The site on this DsbA family oxidoreductase from Nocardioides posed a mixed chemical problem. A strand with backbone groups available for hydrogen bonding lay beside greasy helix side chains and charged loops, so a minibinder had to cover nonpolar surface without stranding polar groups. All structures and binding effects described here came from computational prediction, not from laboratory measurement.

Target sequence: MIIDIWADVAHLDSYLAKVAWESALAEWEHSDDVQIVWHSYQVDRPSTYDAHRLLHLAGTTGRGDVARELMMKSFVTEEESSTDRAVLLRLAGEAGLDPAAAEALLDSDEHGYDVRVDEATAAQIGFAEAPYLVIDRKYGVGGAQPTAVYLSALNYARDHENETPEERTASACGGACGSCGCGA

Starting binder: GPPDRMAPYVARFNRRTGEAEVKQADEDGGHLPPEDPDDVFIFVAAASRADAERKIAARSAKLRR

Modelled complex:
Amino acid sequence: MIIDIWADVAHLDSYLAKVAWESALAEWEHSDDVQIVWHSYQVDRPSTYDAHRLLHLAGTTGRGDVARELMMKSFVTEEESSTDRAVLLRLAGEAGLDPAAAEALLDSDEHGYDVRVDEATAAQIGFAEAPYLVIDRKYGVGGAQPTAVYLSALNYARDHENETPEERTASACGGACGSCGCGA
Amino acid sequence: GPPDRMAPYVARFNRRTGEAEVKQADEDGGHLPPEDPDDVFIFVAAASRADAERKIAARSAKLRR
Repeated sequence: MIIDIWADVAHLDSYLAKVAWESALAEWEHSDDVQIVWHSYQVDRPSTYDAHRLLHLAGTTGRGDVARELMMKSFVTEEESSTDRAVLLRLAGEAGLDPAAAEALLDSDEHGYDVRVDEATAAQIGFAEAPYLVIDRKYGVGGAQPTAVYLSALNYARDHENETPEERTASACGGACGSCGCGA
Repeated sequence: GPPDRMAPYVARFNRRTGEAEVKQADEDGGHLPPEDPDDVFIFVAAASRADAERKIAARSAKLRR
């Protein structure tokens, strides 16, 4: 099961959804079958572009989850500036990123493409809200939801994982994978 | 809101036509099979079907093509 999450690190509802979502996975009996893919999304000002570029860097060394939690706590609960270079470098250091790599990123457009691809994918799906969660490219959960709703979405998606539109002519969606993203 | 009064609802929303069907996801018969390539599925917490329909309408307006 692949779960795609678009979230913004300076956005209150994105933080609330992360907490509720993590609680759902901690109690869900099939969580071992889950792969989570986080995507960058920017809701409002001030810009979180550089923070999201650092998140992509953190992901390359397995530090993505730690970095995201530190950034959300800083920007949402402590109201630190998401555009402040000193804040960004401190958070990168706390997440365990190489300090020289973090500085080089902020002096360049490194991982800027990755942020823009994530945002282009969001535009292609056509949601205009964050956070947005998609299970198996088929089931959407928009906005911050209670843990029980995330659990229900997980159970529903698992119980119906083999269902595709019978009237589709796209042969690539005839398997056990998600229906709407297959070879259409 | 009070979590003991909220239930999970699933909607099948067609992005091309704007048509939606809503069911309570944790009930027997809460199944909404995909019928069209433009169908997307949306989950919300709601106190009733009417509350779920209002929440789905607000969210789906942003998904319309």

Mutated residues belong to the binder, and the partners they touched belong to the target.

## Candidate 1

A25Y, L32V, P37A and K62A were applied to the starting binder. Leu32's backbone had hydrogen-bonded to Tyr156 and Lys62 had rested against Ala128, while Pro37 grazed the target and Ala25 had no regular partner. Against the target, the set made for a much worse predicted binder. No reliable complex emerged, leaving the cause unresolved.

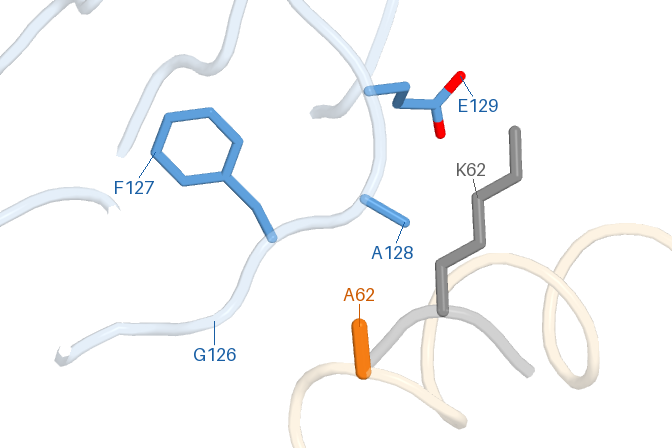
K62A near target Phe127 and Ala128, with the old side chain gray, the new one orange and target residues blue. Each close-up shows one of several predicted models, with close polar atoms joined by dashes; the text counts only contacts that most of the models share.

## Candidate 2

P8Q, E35D, V44I and A45V came next. Pro8 had lain against Val149 and Ser152, and Ala45 had met Pro146 while its backbone bonded to Gln145; the other two were marginal. In prediction, the set seemed to hurt binding badly. The binder's placement became uncertain, perhaps because branched valine crowded the end of its third strand.

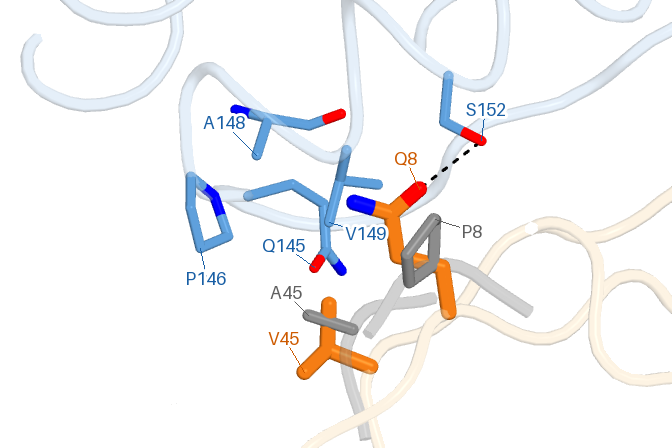
P8Q and A45V beside target Gln145, Pro146, Val149 and Ser152.

## Candidate 3

P8Y, P34L, F41M and R59E all altered contacting residues. Besides Pro8's contacts, Pro34 had covered Glu163 to Pro165, and Arg59 had bonded to Gly142's backbone. Phe41 had leaned on Lys138 and Tyr139 and paired backbones with Gly140. With these in place, the binder was predicted to underperform the running best severely. Without a trustworthy pose, no mutation could be singled out.

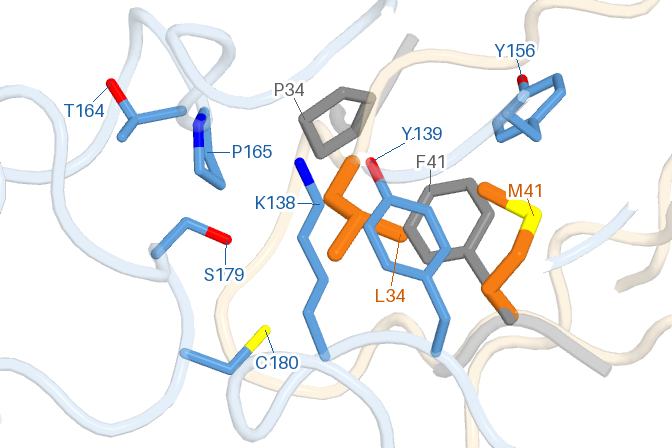
F41M and P34L overlaid on the earlier pose, near target Lys138, Tyr139 and Pro165.

## Candidate 4

F41M, I42Y and A45F changed the third strand, and R65Y the free tail. Ile42 had brushed Gly140, between the contacts made by Phe41 and Ala45. Under this variant, modelled interaction with the target was strongly disfavored. No dependable arrangement was found; the added rings may have obstructed strand pairing.

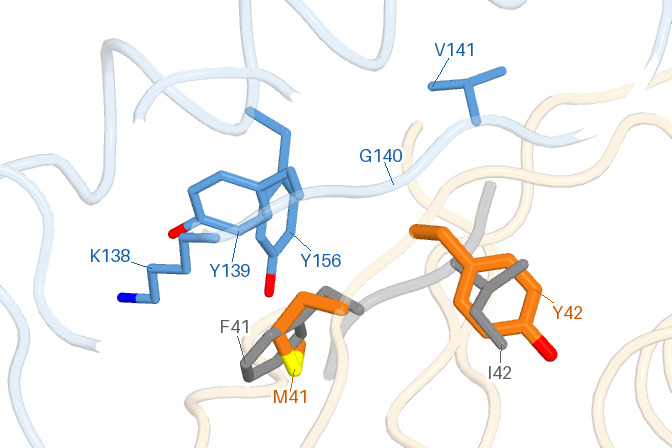
F41M and I42Y overlaid on the earlier pose, along target Lys138 to Val141.

## Candidate 5

E35Y, F41M, R59K and L63I were combined. Glu35 had skimmed Pro165 and Leu63 had touched Phe127, while Phe41 and Arg59 had engaged the target's strand. Introduced into this binder, the mutations were a large predicted setback, with no convincing pose. Flexible methionine may have been a poor substitute for a flat ring, though F41M was never tested alone.

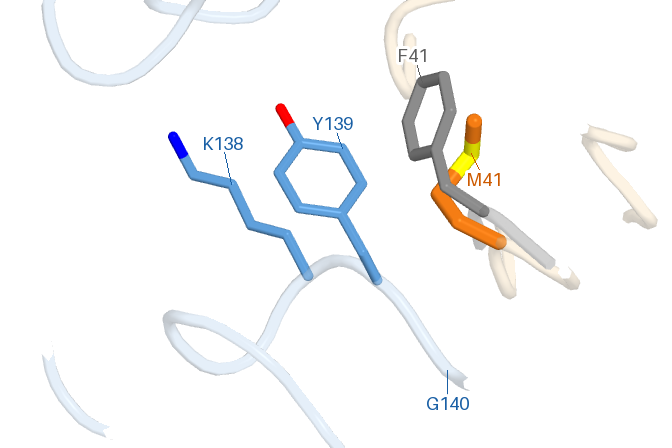
F41M beside target Lys138, Tyr139 and Gly140.

## Candidate 6

P34Q altered the loop residue covering Glu163 to Pro165, and A58R, R59N and S60T altered the helix, where of the three only Arg59 had held a partner, Gly142. Against the target, the set made for a far better predicted binder and became the running best.

Gln34 hydrogen-bonded to Lys138 and, through its backbone, to Glu163. Arg58 formed a salt bridge with Glu129, while Asn59 gave up the Gly142 bond and Thr60 stayed free. Supplying complementary partners to charged target residues plausibly outweighed that loss, although the credit could not be divided.

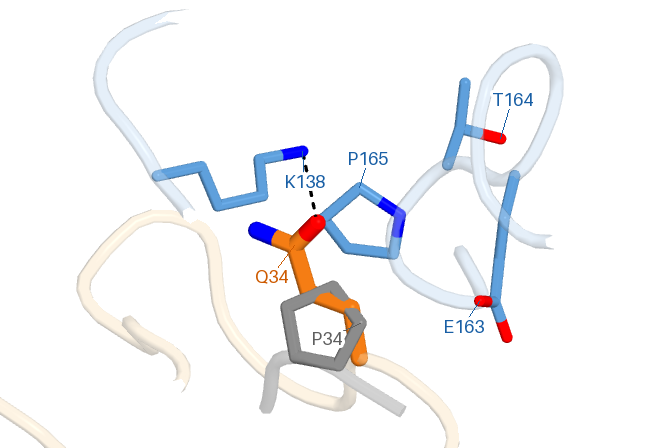
P34Q among target Lys138, Glu163 and Pro165.

## Candidate 7

V10I, D36F, R58Q and K62R followed. Val10 had touched Tyr156, Asp36 had grazed Pro165, Arg58 had paired with Glu129, and Lys62 now lay against Gly126. The computed result suggested that the set hurt binding greatly. Ile10 added a Tyr139 contact, but Phe36 found no partner, Arg62 made only glancing contacts and neutral Gln58 lost the salt bridge, a likely contributor.

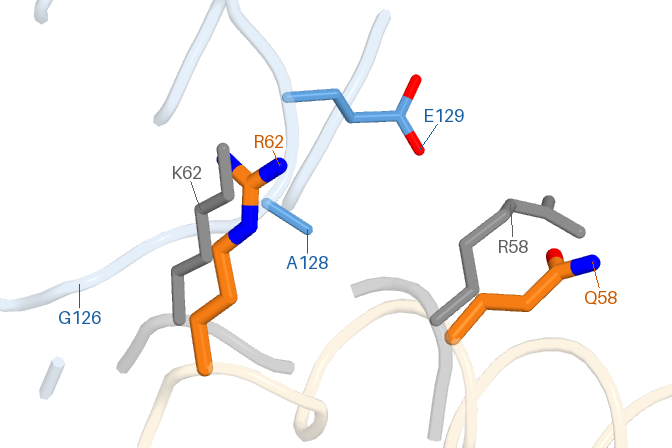
K62R and R58Q near target Gly126, Ala128 and Glu129.

## Candidate 8

A25L enlarged a loop residue that had only brushed Ser152. With it in place, the binder was predicted to outperform the running best, and replaced it. Leu25 reached Tyr156, probably burying more of that ring under nonpolar carbon. The gain belonged to this mutation alone, and came despite binder Pro8 loosening from the target's helix.

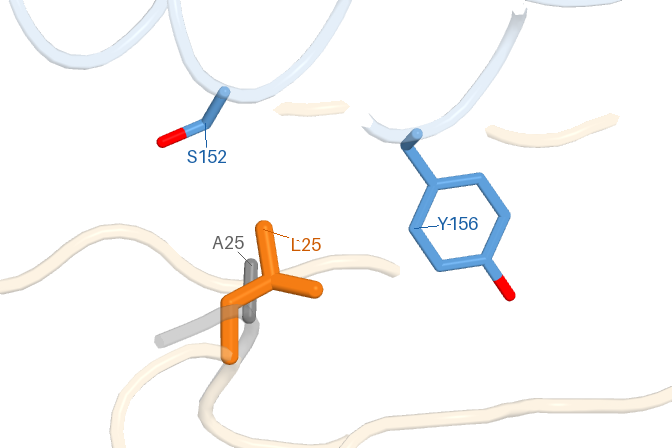
A25L beside target Ser152 and Tyr156.

## Candidate 9

K23R, Q24N, D28P and A61R changed residues without regular target partners. Under this variant, predicted interaction was favored, and it became the running best. Only Arg61 gained a contact, lying against Ala128, while binder Leu32 and Phe41 both picked up target His160. Arginine's longer reach may have helped, as may a loop stiffened by proline; neither was isolated.

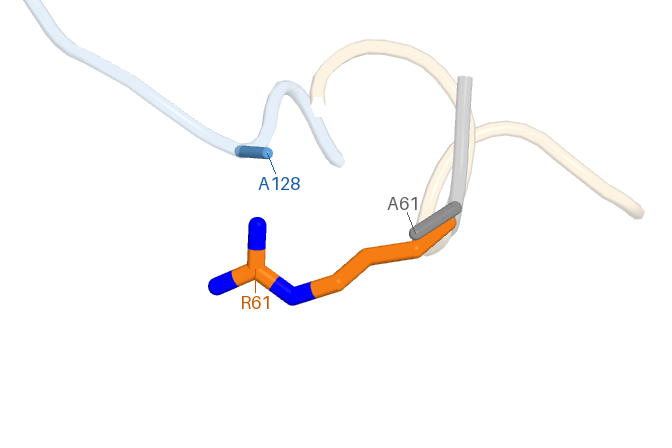
A61R next to target Ala128.

## Candidate 10

H31Y, E35D, F43L and A45L were tried together. His31 had engaged His160 and Glu163, Glu35 was free, and Ala45 sat by Pro146. Phe43 had nestled among Tyr139, Val141, Ala153 and Tyr156, pairing backbones with Gly140. Introduced into this binder, the set was a major computed setback, with no credible docking. Leucine may have underfilled the hollow at position 43 while crowding position 45.

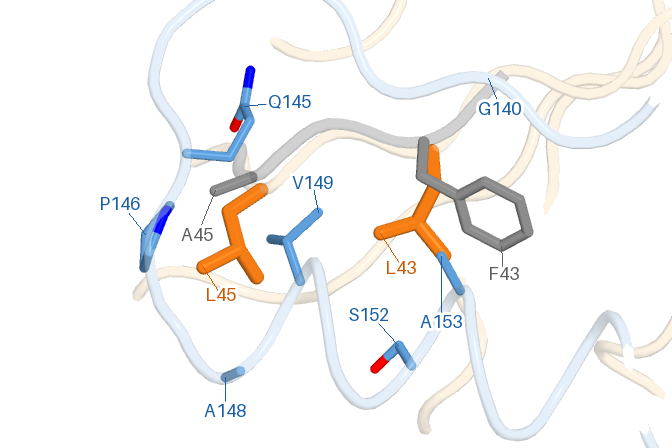
F43L and A45L overlaid on the earlier pose, near target Gly140, Pro146 and Ala153.

## Candidate 11

F41V replaced a residue that by now touched Lys138, Tyr139, Tyr156 and His160 and made backbone bonds to Lys138 and Gly140. Against the target, it made for a much worse predicted binder. Val41 kept only Tyr139 and Gly140, and binder Gln34 also lost Lys138. Valine suits strands, but it apparently could not span from the target's strand to its helix as phenylalanine had.

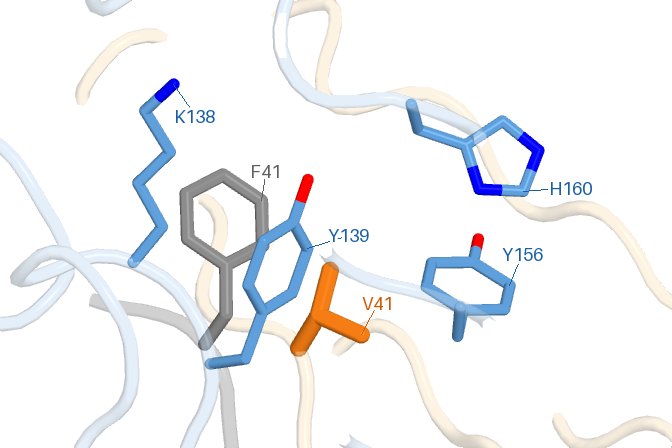
F41V among target Lys138, Tyr139, Tyr156 and His160.

## Candidate 12

L25W, F41Y, N59S and L63Y were combined. Leu25 had covered Tyr156, Phe41 had spanned strand and helix, Asn59 had skimmed Glu129 and its neighbors, and Leu63 now touched Ile125. In the model, the set seemed to hurt binding sharply.

Trp25 spread across Ser152, Asn155 and Tyr156, and Tyr63 bonded to Ile125's backbone, while Ser59 detached. Tyr41 kept its strand pairing but lost His160, possibly because its hydroxyl fitted poorly. Broader contact did not ensure a better prediction.

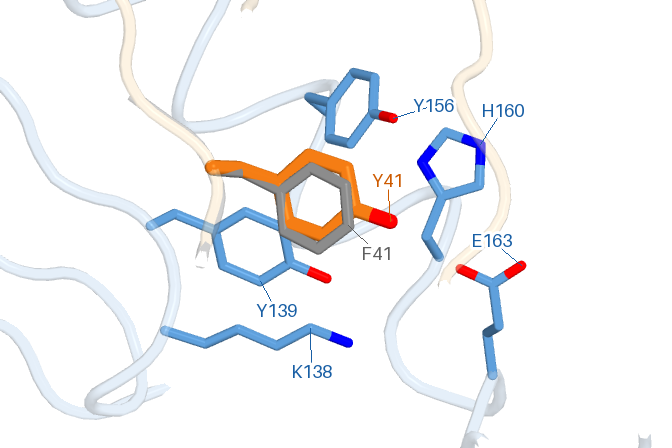
F41Y near target Tyr139, Tyr156, His160 and Glu163.

## Candidate 13

D39G, F43R, R58H and K62V came next. Asp39 had grazed Lys138, Phe43 had filled the hollow by Val141, Arg58 had paired with Glu129, and Lys62 had met Gly126. With these in place, the binder was predicted to fall far below the running best. Its position was undetermined, and putting a charge in the nonpolar hollow was a likely penalty.

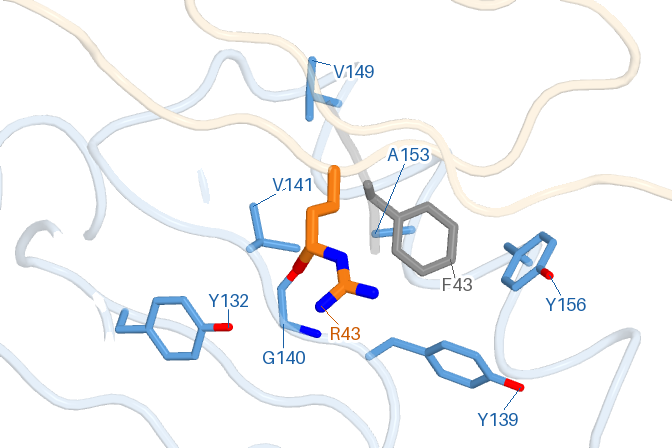
F43R among target Tyr139, Val141, Ala153 and Tyr156.

## Candidate 14

R15I, L32S, R58H and R61A each changed an interface residue. Arg15 had bonded to Ile125's backbone, Leu32's backbone to Tyr156 and His160, and Arg58 and Arg61 had engaged Glu129 and Ala128 respectively. Under this variant, predicted interaction was disfavored. Ile15, Ser32 and Ala61 all lost their partners. His58 touched Ala128 and hydrogen-bonded to Glu129, perhaps a partial substitute for the salt bridge.

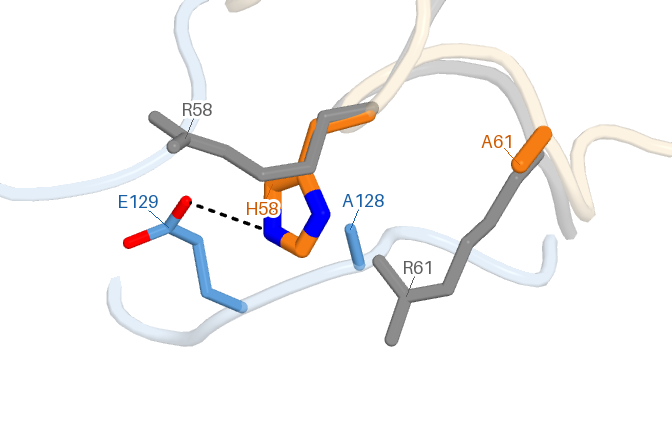
R58H and R61A beside target Ala128 and Glu129.

## Candidate 15

R65K changed the terminal residue, which had no lasting target contact. Introduced into this binder, it was a roughly neutral change for predicted binding and was not kept. Lys65 was equally unengaged, consistent with a swap that preserved charge outside the interface.

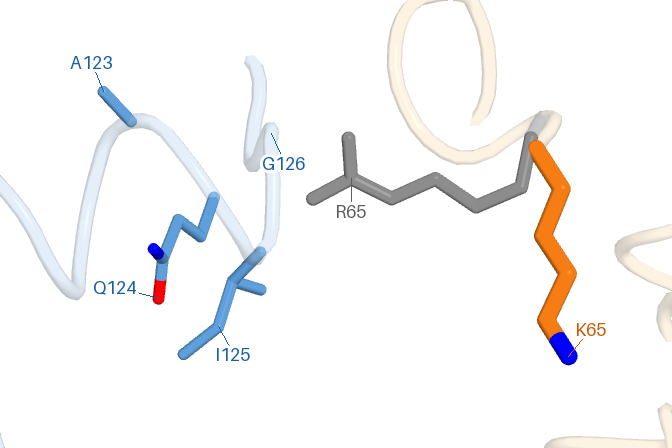
R65K with target Ala123 to Gly126.

## Candidate 16

V10A, F43W, R58Q and R61L were made together. Val10 and Phe43 had both touched Tyr156, and the arginines had held the Ala128–Glu129 loop. Against the target, the set made for a far worse predicted binder, with no well-defined complex. Tryptophan may have been too large for the hollow, but losing the charge at 58 could also have mattered.

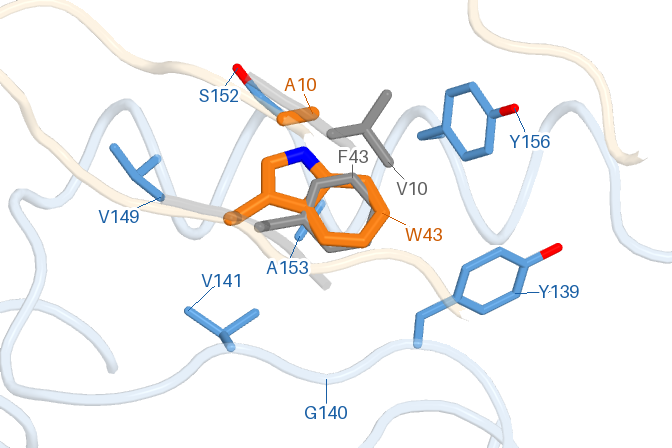
F43W and V10A near target Tyr139, Val141 and Tyr156.

## Candidate 17

P8L, P37D, F41P and V44I were combined. Pro8 and Val44 had touched the target only lightly and Pro37 was free, whereas Phe41 had paired with Lys138 and Gly140. The prediction suggested that the set hurt binding severely, and gave no reliable pose. Proline lacks both an aromatic ring and a backbone NH, so it probably disrupted packing and strand pairing together.

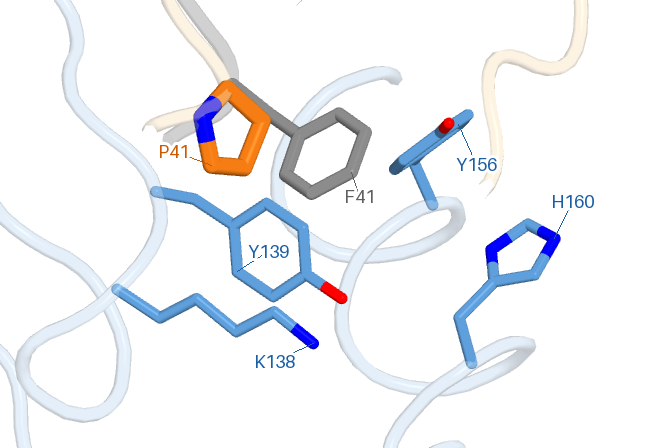
F41P among target Lys138, Tyr139, Tyr156 and His160.

## The resulting design

Candidate 9, which also carried the mutations of candidates 6 and 8, was the best overall. Its interface was modelled confidently, and its predicted binding was far better than the start's.

Final binder: GPPDRMAPYVARFNRRTGEAEVRNLDEPGGHLPQEDPDDVFIFVAAASRADAERKIARNTRKLRR

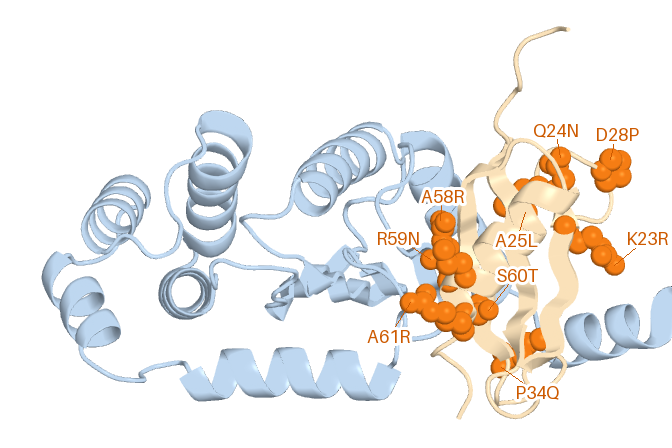
The final complex, with the target pale blue, the binder pale orange and side chains differing from the start as orange spheres.

The predictions favored a binder strand paired with target Lys138 and Gly140, carrying phenylalanines at 41 and 43 to reach across to the helix bearing Tyr156, and a small alanine at 45 beside Pro146. Every candidate that changed one of those three fared much worse, though only F41V was isolated. Leucine at binder position 25 improved predicted binding, joining Val10 on target Tyr156.

Around that core, the favored design placed the binder's Gln34 at Lys138, Arg58 at Glu129 and Arg61 against Ala128, all introduced in groups. It retained hydrogen bonds from binder Arg15 to Ile125, His31 to Glu163, and Leu32's backbone to Tyr156 and His160. The predictions argued against shrinking Phe41 and, less directly, against proline in the paired strand, charge or a different size at 43, bulk at 45, and losing the positive charge facing target Glu129.